The target is a bacterial protein annotated as thymidylate synthase, and the sequence used here may cover only one domain.

Target sequence: MEKLDFLSLKASDLKHLKIVVSKDQIFRDLSDETVILHLGTGLYCGLNEVGAIVWAQIKESMSIQGILDMLLKEYDVDPEQCRLDLLKLLQQLADNDLIEIVNEKDS

Starting nanobody (VHH): QLQLVESGGGLVQAGGSLRLSCTASGSGYNMGWFRQGPGKEREFVAVINDLGIIQYYVDSVKGRFTISRDNAKNTLYLQMNSLKSEDTAVYYCAASKYFSLDYFDYWGKGTRVTVSS

Folding the sequences together gives this model.
Amino acid sequence: MEKLDFLSLKASDLKHLKIVVSKDQIFRDLSDETVILHLGTGLYCGLNEVGAIVWAQIKESMSIQGILDMLLKEYDVDPEQCRLDLLKLLQQLADNDLIEIVNEKDS
Amino acid sequence: QLQLVESGGGLVQAGGSLRLSCTASGSGYNMGWFRQGPGKEREFVAVINDLGIIQYYVDSVKGRFTISRDNAKNTLYLQMNSLKSEDTAVYYCAASKYFSLDYFDYWGKGTRVTVSS
């Protein structure tokens, strides 16, 4: 499966690309953090509060734009920096096989 | 050339706590902790991404160790609670521009942690 370069995505791509949880992972939510068992490595993955919020949206199969819109509504941050940070986070999650991309336009 | 300097190691009784620090000479790095116990190969302990959002831990430290970072100070931390004798090791700070669980470009010299029973 080819790796997508998230940082090169255009604004139109953000609306059409959805992020889903990888089927090869086992997940457990704890009371104040998300803990993920990464089956490929046998390691525990933790997400901080921001990461757990993003993960919840991914579990709902949200588009990249939808996740970004939610973050900008929840946090008082610079929109362009938030966009870049989100794309970098998604890249890191994808590189570690925690998420996958579904393109709505190819349905 | 990134430089990594660890501190905070020492002697502690089992059940005790220590906090390790690692100061980096630059920013924008994914960072982690490895350890090498007596007669053992170096093993992964924990890693945190450059933004401080994603952390991974080896199973044996789950619930006891917490990796964190302060990017304003270019400093990585490892809070070690409920220490056991098997945690005795030299702990190494590592850094890389690429976020990977198995590849790190830069390494510190290590700080020794000894857990007595």

The site combines a strand, including target Leu43 to Leu47, with a helical face bearing Asp85, Lys88, Leu89, Gln92, Leu93 and Asn96. Numbering is sequential along each chain, with no antibody scheme, and every mutation is in the binder. All structures and binding effects are computed, not measured. Each mutant is made from and compared with the incumbent, the best design so far.

## Mutant 1: position 50

This mutant has asparagine in place of Asp50, whose contacts are unknown because the starting design cannot be placed reliably on the target. The predicted outcome for target engagement is a loss. The mutant also lacks a dependable pose, so contacts cannot explain the cost of removing the charge. The start remains the incumbent.

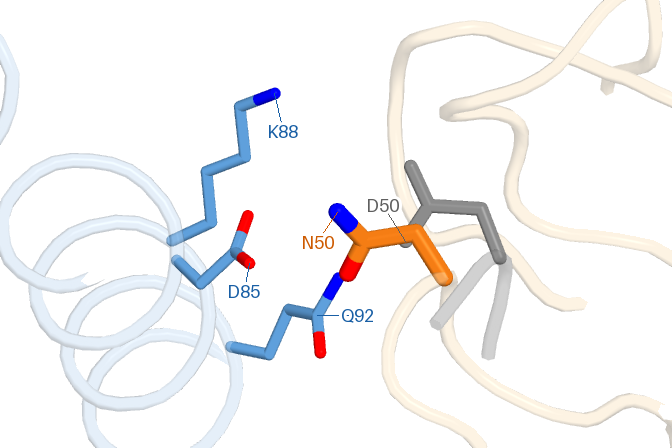
Asparagine in place of Asp50, with the old side chain gray, the new one orange, and target Asp85, Lys88 and Gln92 blue. Dashes in these pictures mark polar contacts in a single prediction; a bond that most other predictions lack is treated as absent in the text.

## Mutant 2: positions 55 and 56

Tryptophan goes in place of both Gln55 and Tyr56, neither of which has known contacts. With these mutations, the modelled complex seems more tightly bound, and this becomes the incumbent.

A credible pose emerges. Binder Trp55 forms a backbone-to-backbone hydrogen bond with target Gly46 and lies along Gly46, Leu47 and Asn48. Binder Trp56 covers target Leu43, Tyr44, Cys45, Asn96 and Leu98. Added surface against the strand may help, but neither mutation can be credited alone.

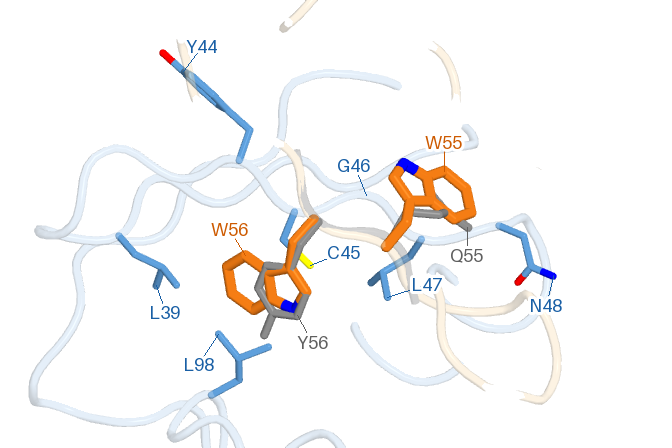
Tryptophan in place of Gln55 and Tyr56, with target Leu39, Tyr44 to Asn48, and Leu98.

## Mutant 3: position 53

Binder Ile53 touches target Asn48 and Leu89 and shares a main-chain hydrogen bond with Asn48. What is modelled here is leucine in place of Ile53, and it appears to impair binding. The pose becomes uncertain, and isoleucine stays. Since the two are isomers, branching close to the backbone may be what suits this spot.

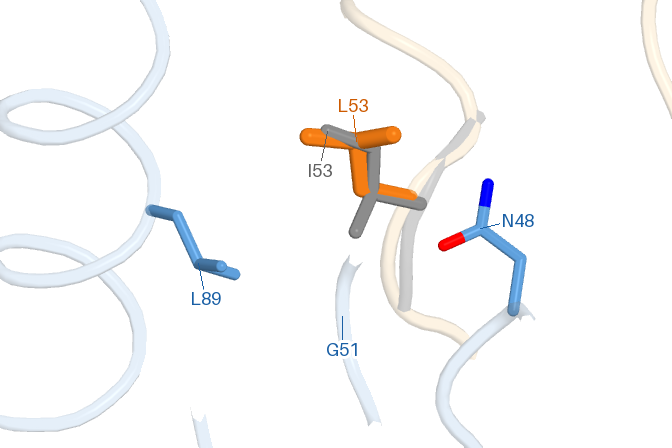
Leucine in place of Ile53, with target Asn48, Gly51 and Leu89.

## Mutant 4: positions 49 and 50

Serine goes in place of both Asn49, which touches and hydrogen-bonds to target Gln92, and Asp50, which forms a salt bridge with target Lys88. Relative to the incumbent, predicted binding deteriorates, and the pair is dropped. No reliable placement remains. Short, neutral serines probably cannot sustain these polar links to the helix, though their separate costs are unknown.

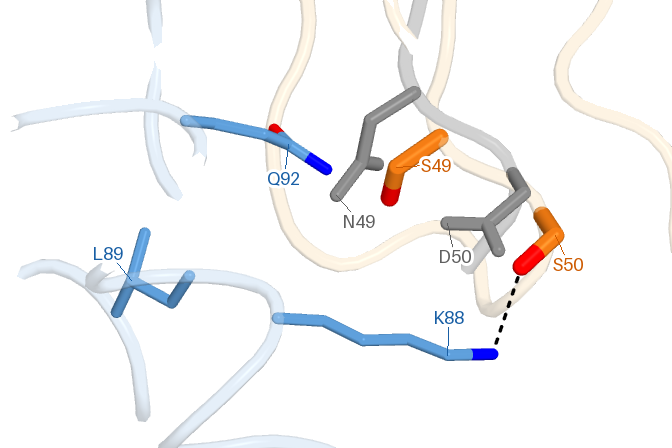
Serine in place of Asn49 and Asp50, with target Lys88, Leu89 and Gln92.

## Mutant 5: position 101

This mutant carries phenylalanine in place of Leu101, which rests against target Leu43. The computed outcome for engagement is an improvement, making it the incumbent. The ring keeps that contact and reaches target Thr41, while binder Val58 loses touch with Leu43. A broader, flatter side chain plausibly covers this patch better.

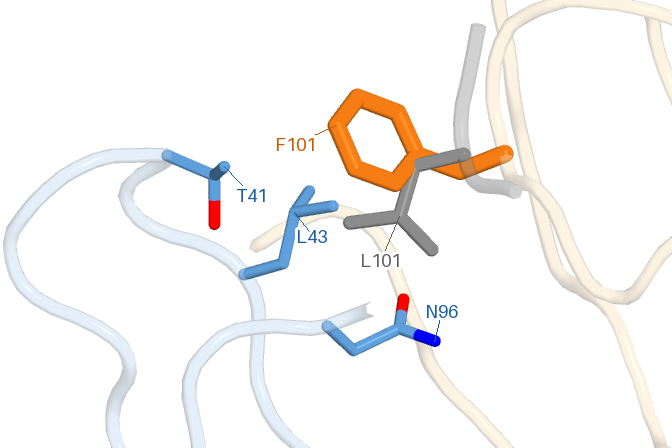
Phenylalanine in place of Leu101, with target Thr41, Leu43 and Asn96.

## Mutant 6: position 50

Binder Asp50 pairs with the positive charge of target Lys88. With glutamate in place of Asp50, the predicted complex seems more loosely bound, so aspartate is kept. The salt bridge survives, leaving the loss unexplained by contacts. The longer, more flexible side chain may cost more to hold in position.

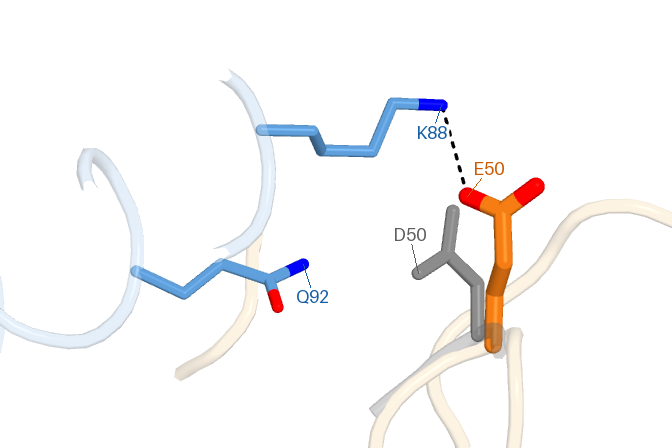
Glutamate in place of Asp50, with target Lys88 and Gln92.

## Mutant 7: position 56

Binder Trp56 touches target His38, Leu43, Tyr44, Cys45, Asn96 and Leu98. Tyrosine in place of Trp56 is modelled here, and it appears to leave binding about the same. The smaller ring meets only Cys45 and Asn96 of the target, suggesting that tryptophan's wider reach adds little in this setting. The incumbent keeps Trp56.

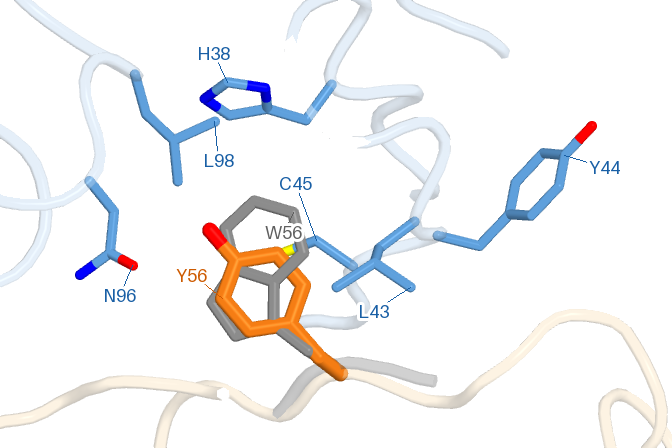
Tyrosine in place of Trp56, with target His38, Leu43 to Cys45, Asn96 and Leu98.

## Mutant 8: position 55

Glutamine, the starting residue, goes in place of Trp55, which lies along target Gly46 to Asn48 and bonds to the Gly46 backbone. Against the incumbent, predicted binding improves, and Gln55 is carried forward.

Only the backbone bond remains at this position. Next door, binder Ile54 gives up target Cys45 and gains Leu89 and Leu93. Removing the bulky ring may let this neighbour settle against the helix.

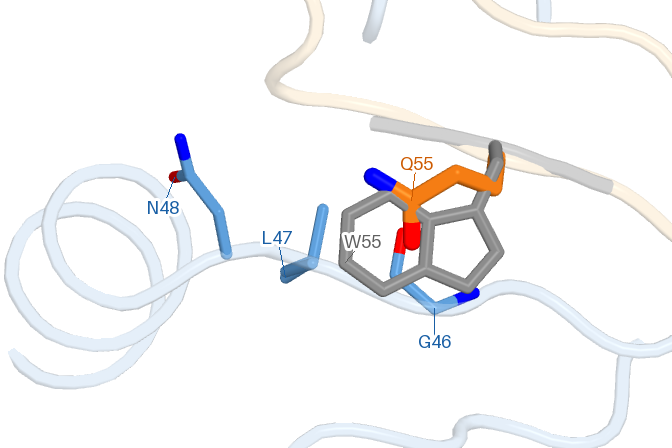
Glutamine in place of Trp55, with target Gly46, Leu47 and Asn48.

## Mutant 9: positions 54 and 56

This mutant has glutamine in place of Ile54 and tyrosine in place of Trp56. The isoleucine sits among target Leu47, Leu89, Gln92 and Leu93, while the tryptophan covers its patch around target Cys45 and now hydrogen-bonds to Asn96. The predicted outcome for engagement is a large loss, and neither is kept.

The binder has no trustworthy pose. Tyr56 alone was tolerated earlier, so the likelier cause is a polar amide set among leucines.

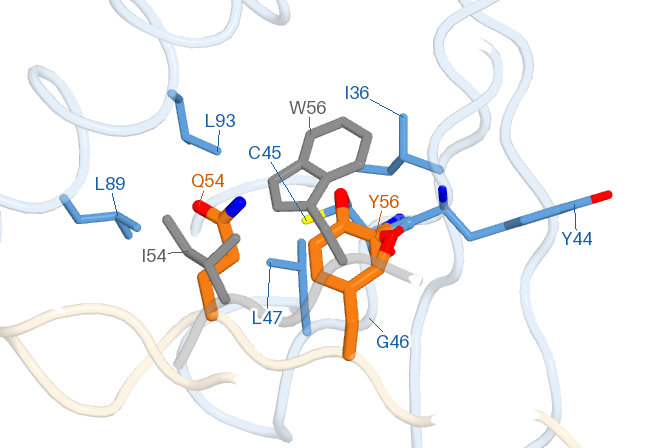
Glutamine in place of Ile54 and tyrosine in place of Trp56, with target Ile36, Tyr44 to Leu47, Leu89 and Leu93.

## Mutant 10: positions 56 and 101

Arginine goes in place of Trp56, with its broad patch and bond to target Asn96, and tyrosine in place of Phe101, which now touches only target Leu43. With both, the modelled complex seems far more loosely bound, and the incumbent stands.

Binder Arg56 retains only target Cys45 and Asn96, hydrogen bond included, while binder Tyr101 still meets target Leu43. A charge or a hydroxyl may be costly on this largely nonpolar surface, but the effects are not separated.

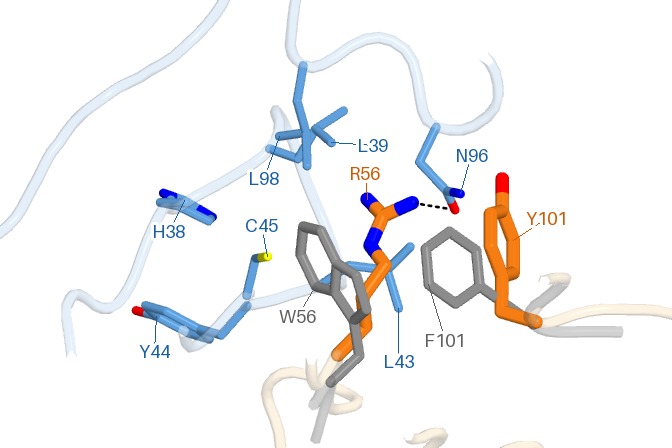
Arginine in place of Trp56 and tyrosine in place of Phe101, with target His38, Leu39, Leu43 to Cys45, Asn96 and Leu98.

## Mutant 11: position 55

Binder Gln55 makes just its backbone bond to target Gly46. What is modelled is tyrosine in place of Gln55, and it appears to impair binding greatly, so glutamine stays.

The tyrosine keeps that bond, lies along target Gly46 to Asn48 and hydrogen-bonds to Glu33. Binder Phe101 regains target Thr41, but binder Trp56 loses its bond to target Asn96. As with tryptophan, a ring here may gain local contacts at the expense of its neighbours' fit.

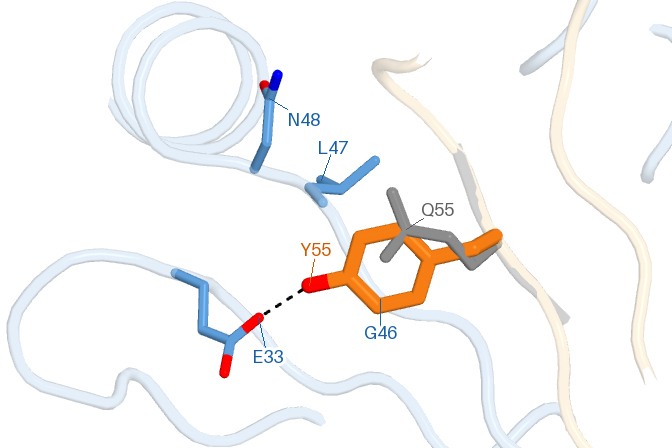
Tyrosine in place of Gln55, with target Glu33, Gly46, Leu47 and Asn48.

## Mutant 12: positions 50 and 101

Serine goes in place of Asp50, which pairs with target Lys88 and hydrogen-bonds to Gln92, and valine in place of Phe101, which rests on target Leu43. Relative to the incumbent, computed binding deteriorates sharply, and both are dropped. The pose is unresolved. Losing the charge and shrinking the hydrophobic cover may each contribute.

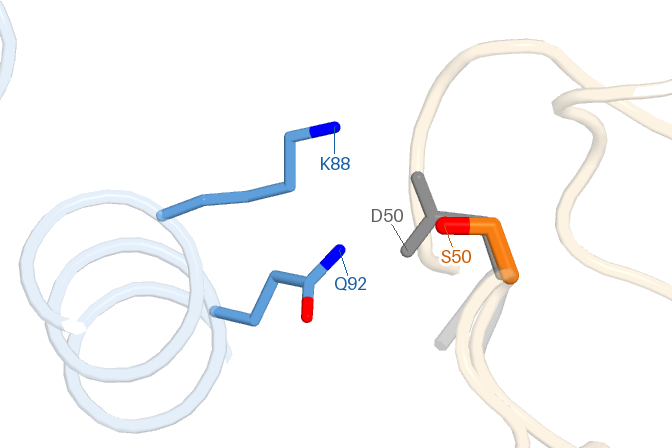
Serine in place of Asp50, with the mutant laid onto the earlier design's pose beside target Lys88 and Gln92.

## Mutant 13: positions 54 and 101

This mutant has valine in place of Ile54, which contacts target Leu47, Leu89, Gln92 and Leu93, and tryptophan in place of Phe101, which contacts target Leu43. The predicted outcome for engagement is an improvement, and both enter the incumbent.

The valine touches only target Leu47, while the tryptophan spans target Thr41, Leu43 and Asn96. Binder Phe99 gains a backbone hydrogen bond to target Asn96. Wider aromatic cover would fit the earlier gain from phenylalanine, but neither mutation is tested alone.

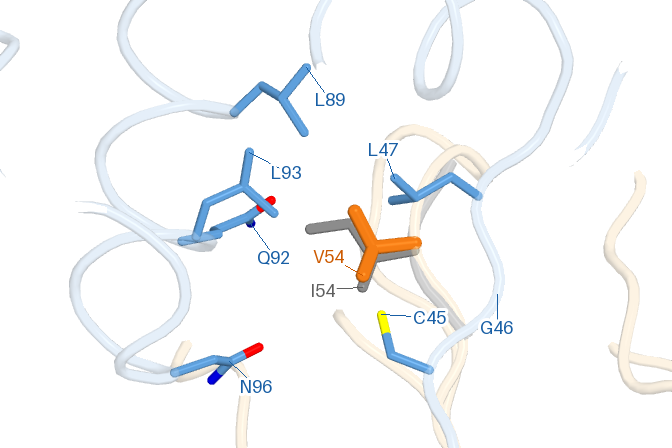
Valine in place of Ile54, with target Cys45 to Leu47, Leu89, Gln92, Leu93 and Asn96.

## Mutant 14: positions 50 and 51

Tryptophan goes in place of Asp50, the partner of target Lys88 and Gln92, and histidine in place of Leu51, which leans on target Asp85. With this pair, the computed complex seems much more loosely bound, and the incumbent is unchanged. No clear pose results. Losing the salt bridge is a plausible cause, though added bulk or the histidine could also matter.

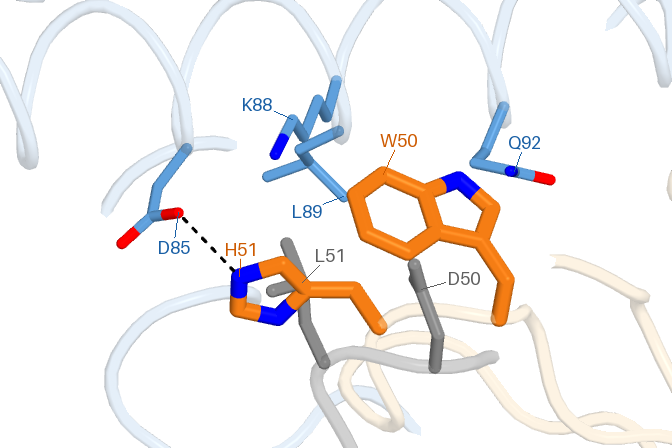
Tryptophan in place of Asp50 and histidine in place of Leu51, with target Asp85, Lys88, Leu89 and Gln92.

## Mutant 15: positions 54 and 98

Binder Val54 touches target Leu47, and binder Tyr98 only grazes target Asp95. Serine in place of Val54 and phenylalanine in place of Tyr98 are modelled together, and they appear to impair binding severely. The placement becomes unreliable, and neither is kept. Position 98 is peripheral, so suspicion falls on a polar side chain at 54, without proof.

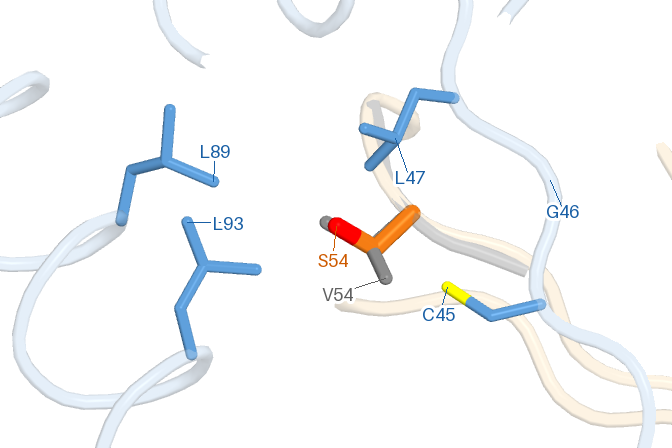
Serine in place of Val54, with the mutant laid onto the earlier design's pose beside target Cys45 to Leu47, Leu89 and Leu93.

## Mutant 16: positions 49 and 51

Leucine goes in place of Asn49, which hydrogen-bonds to target Gln92, and lysine in place of Leu51, which touches target Asp85. Against the incumbent, predicted binding deteriorates greatly, and the pair is set aside. There is no dependable pose to inspect. Leucine's side chain cannot make the hydrogen bond, and any attraction between the lysine and target Asp85 seems insufficient to compensate.

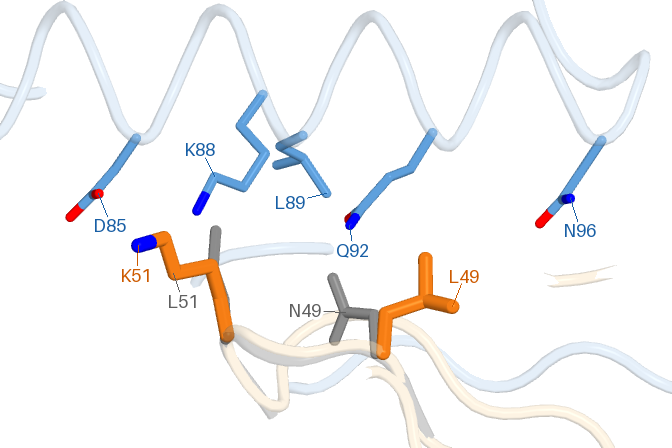
Leucine in place of Asn49 and lysine in place of Leu51, with target Asp85, Lys88, Leu89, Gln92 and Asn96.

## Mutant 17: positions 55 and 101

This mutant has tryptophan in place of Gln55, the backbone partner of target Gly46, and threonine in place of Trp101, which spans target Thr41, Leu43 and Asn96. The expected outcome for engagement is a loss, so the incumbent holds.

The new tryptophan keeps the backbone bond and lies along target Gly46 to Asn48, while the threonine reaches only Leu43. Earlier mutants suggest that both bulk at 55 and reduced cover at 101 could contribute.

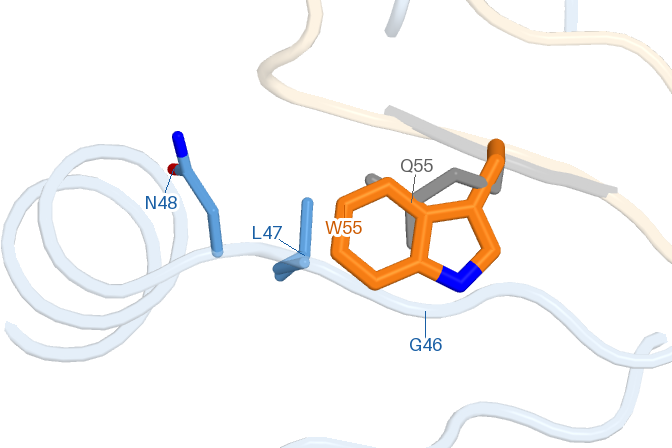
Tryptophan in place of Gln55, with target Gly46, Leu47 and Asn48.

## Mutant 18: position 52

Binder Gly52 makes a backbone hydrogen bond to target Asn48. With tyrosine in place of Gly52, the modelled complex seems more loosely bound, and glycine stays. The bond persists and binder Leu51 gains target Leu89, so contacts do not explain the loss. Glycine may permit a loop shape that tyrosine strains.

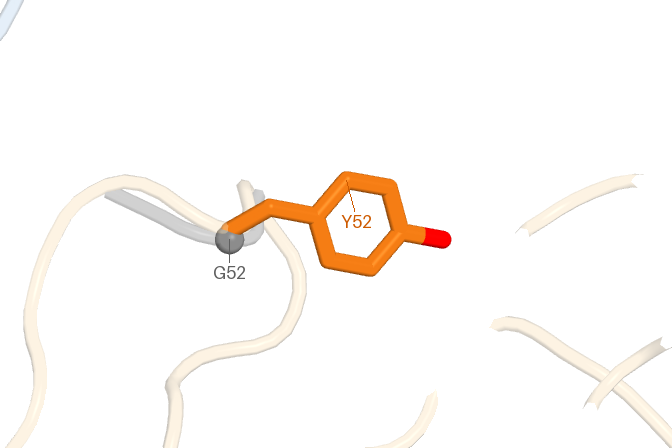
Tyrosine in place of Gly52, with no target residue near enough to be drawn.

## The overall best design

Mutant 13 ranks highest, with predicted binding far better than the start's and a confidently modelled interface. It carries valine in place of Ile54 and tryptophan in place of both Tyr56 and Leu101.

Final sequence: QLQLVESGGGLVQAGGSLRLSCTASGSGYNMGWFRQGPGKEREFVAVINDLGIVQWYVDSVKGRFTISRDNAKNTLYLQMNSLKSEDTAVYYCAASKYFSWDYFDYWGKGTRVTVSS

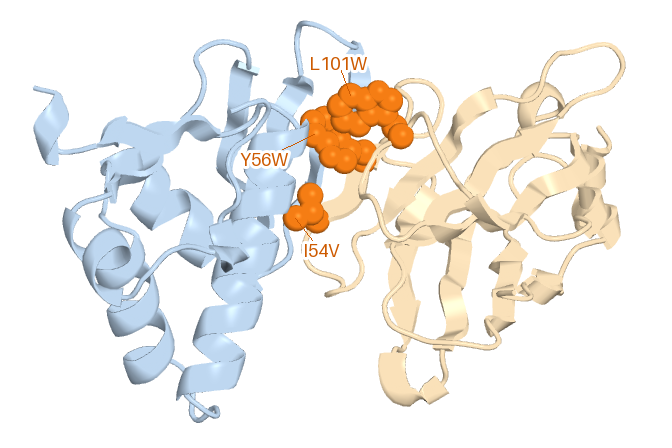
The whole final complex, with the target pale blue, the binder pale orange, and side chains that differ from the start as orange spheres.

## What this target wants

The predictions favor a binder that pairs its backbone with the target's strand and adjoining loop: binder Ile53, Gln55 and Tyr57 bond to target Asn48, Gly46 and Tyr44, respectively. Along this stretch they favor glycine over tyrosine at 52, isoleucine over leucine at 53, valine or isoleucine at 54, and glutamine over a large ring at 55.

Facing the helix, they favor aspartate at binder position 50 for target Lys88 and Gln92, where even glutamate and asparagine fare worse. Binder Asn49 and Leu51 are worth keeping, though they are changed only in pairs. Around target Leu43 and Asn96, they favor aromatic cover from the binder: tryptophan or possibly tyrosine at 56, and phenylalanine or tryptophan at 101.

On the evidence of paired mutations, the predictions argue against polar residues at 54, arginine at 56 and small side chains at 101. Single mutations argue against aromatic bulk at 52 or 55, even where it adds contacts.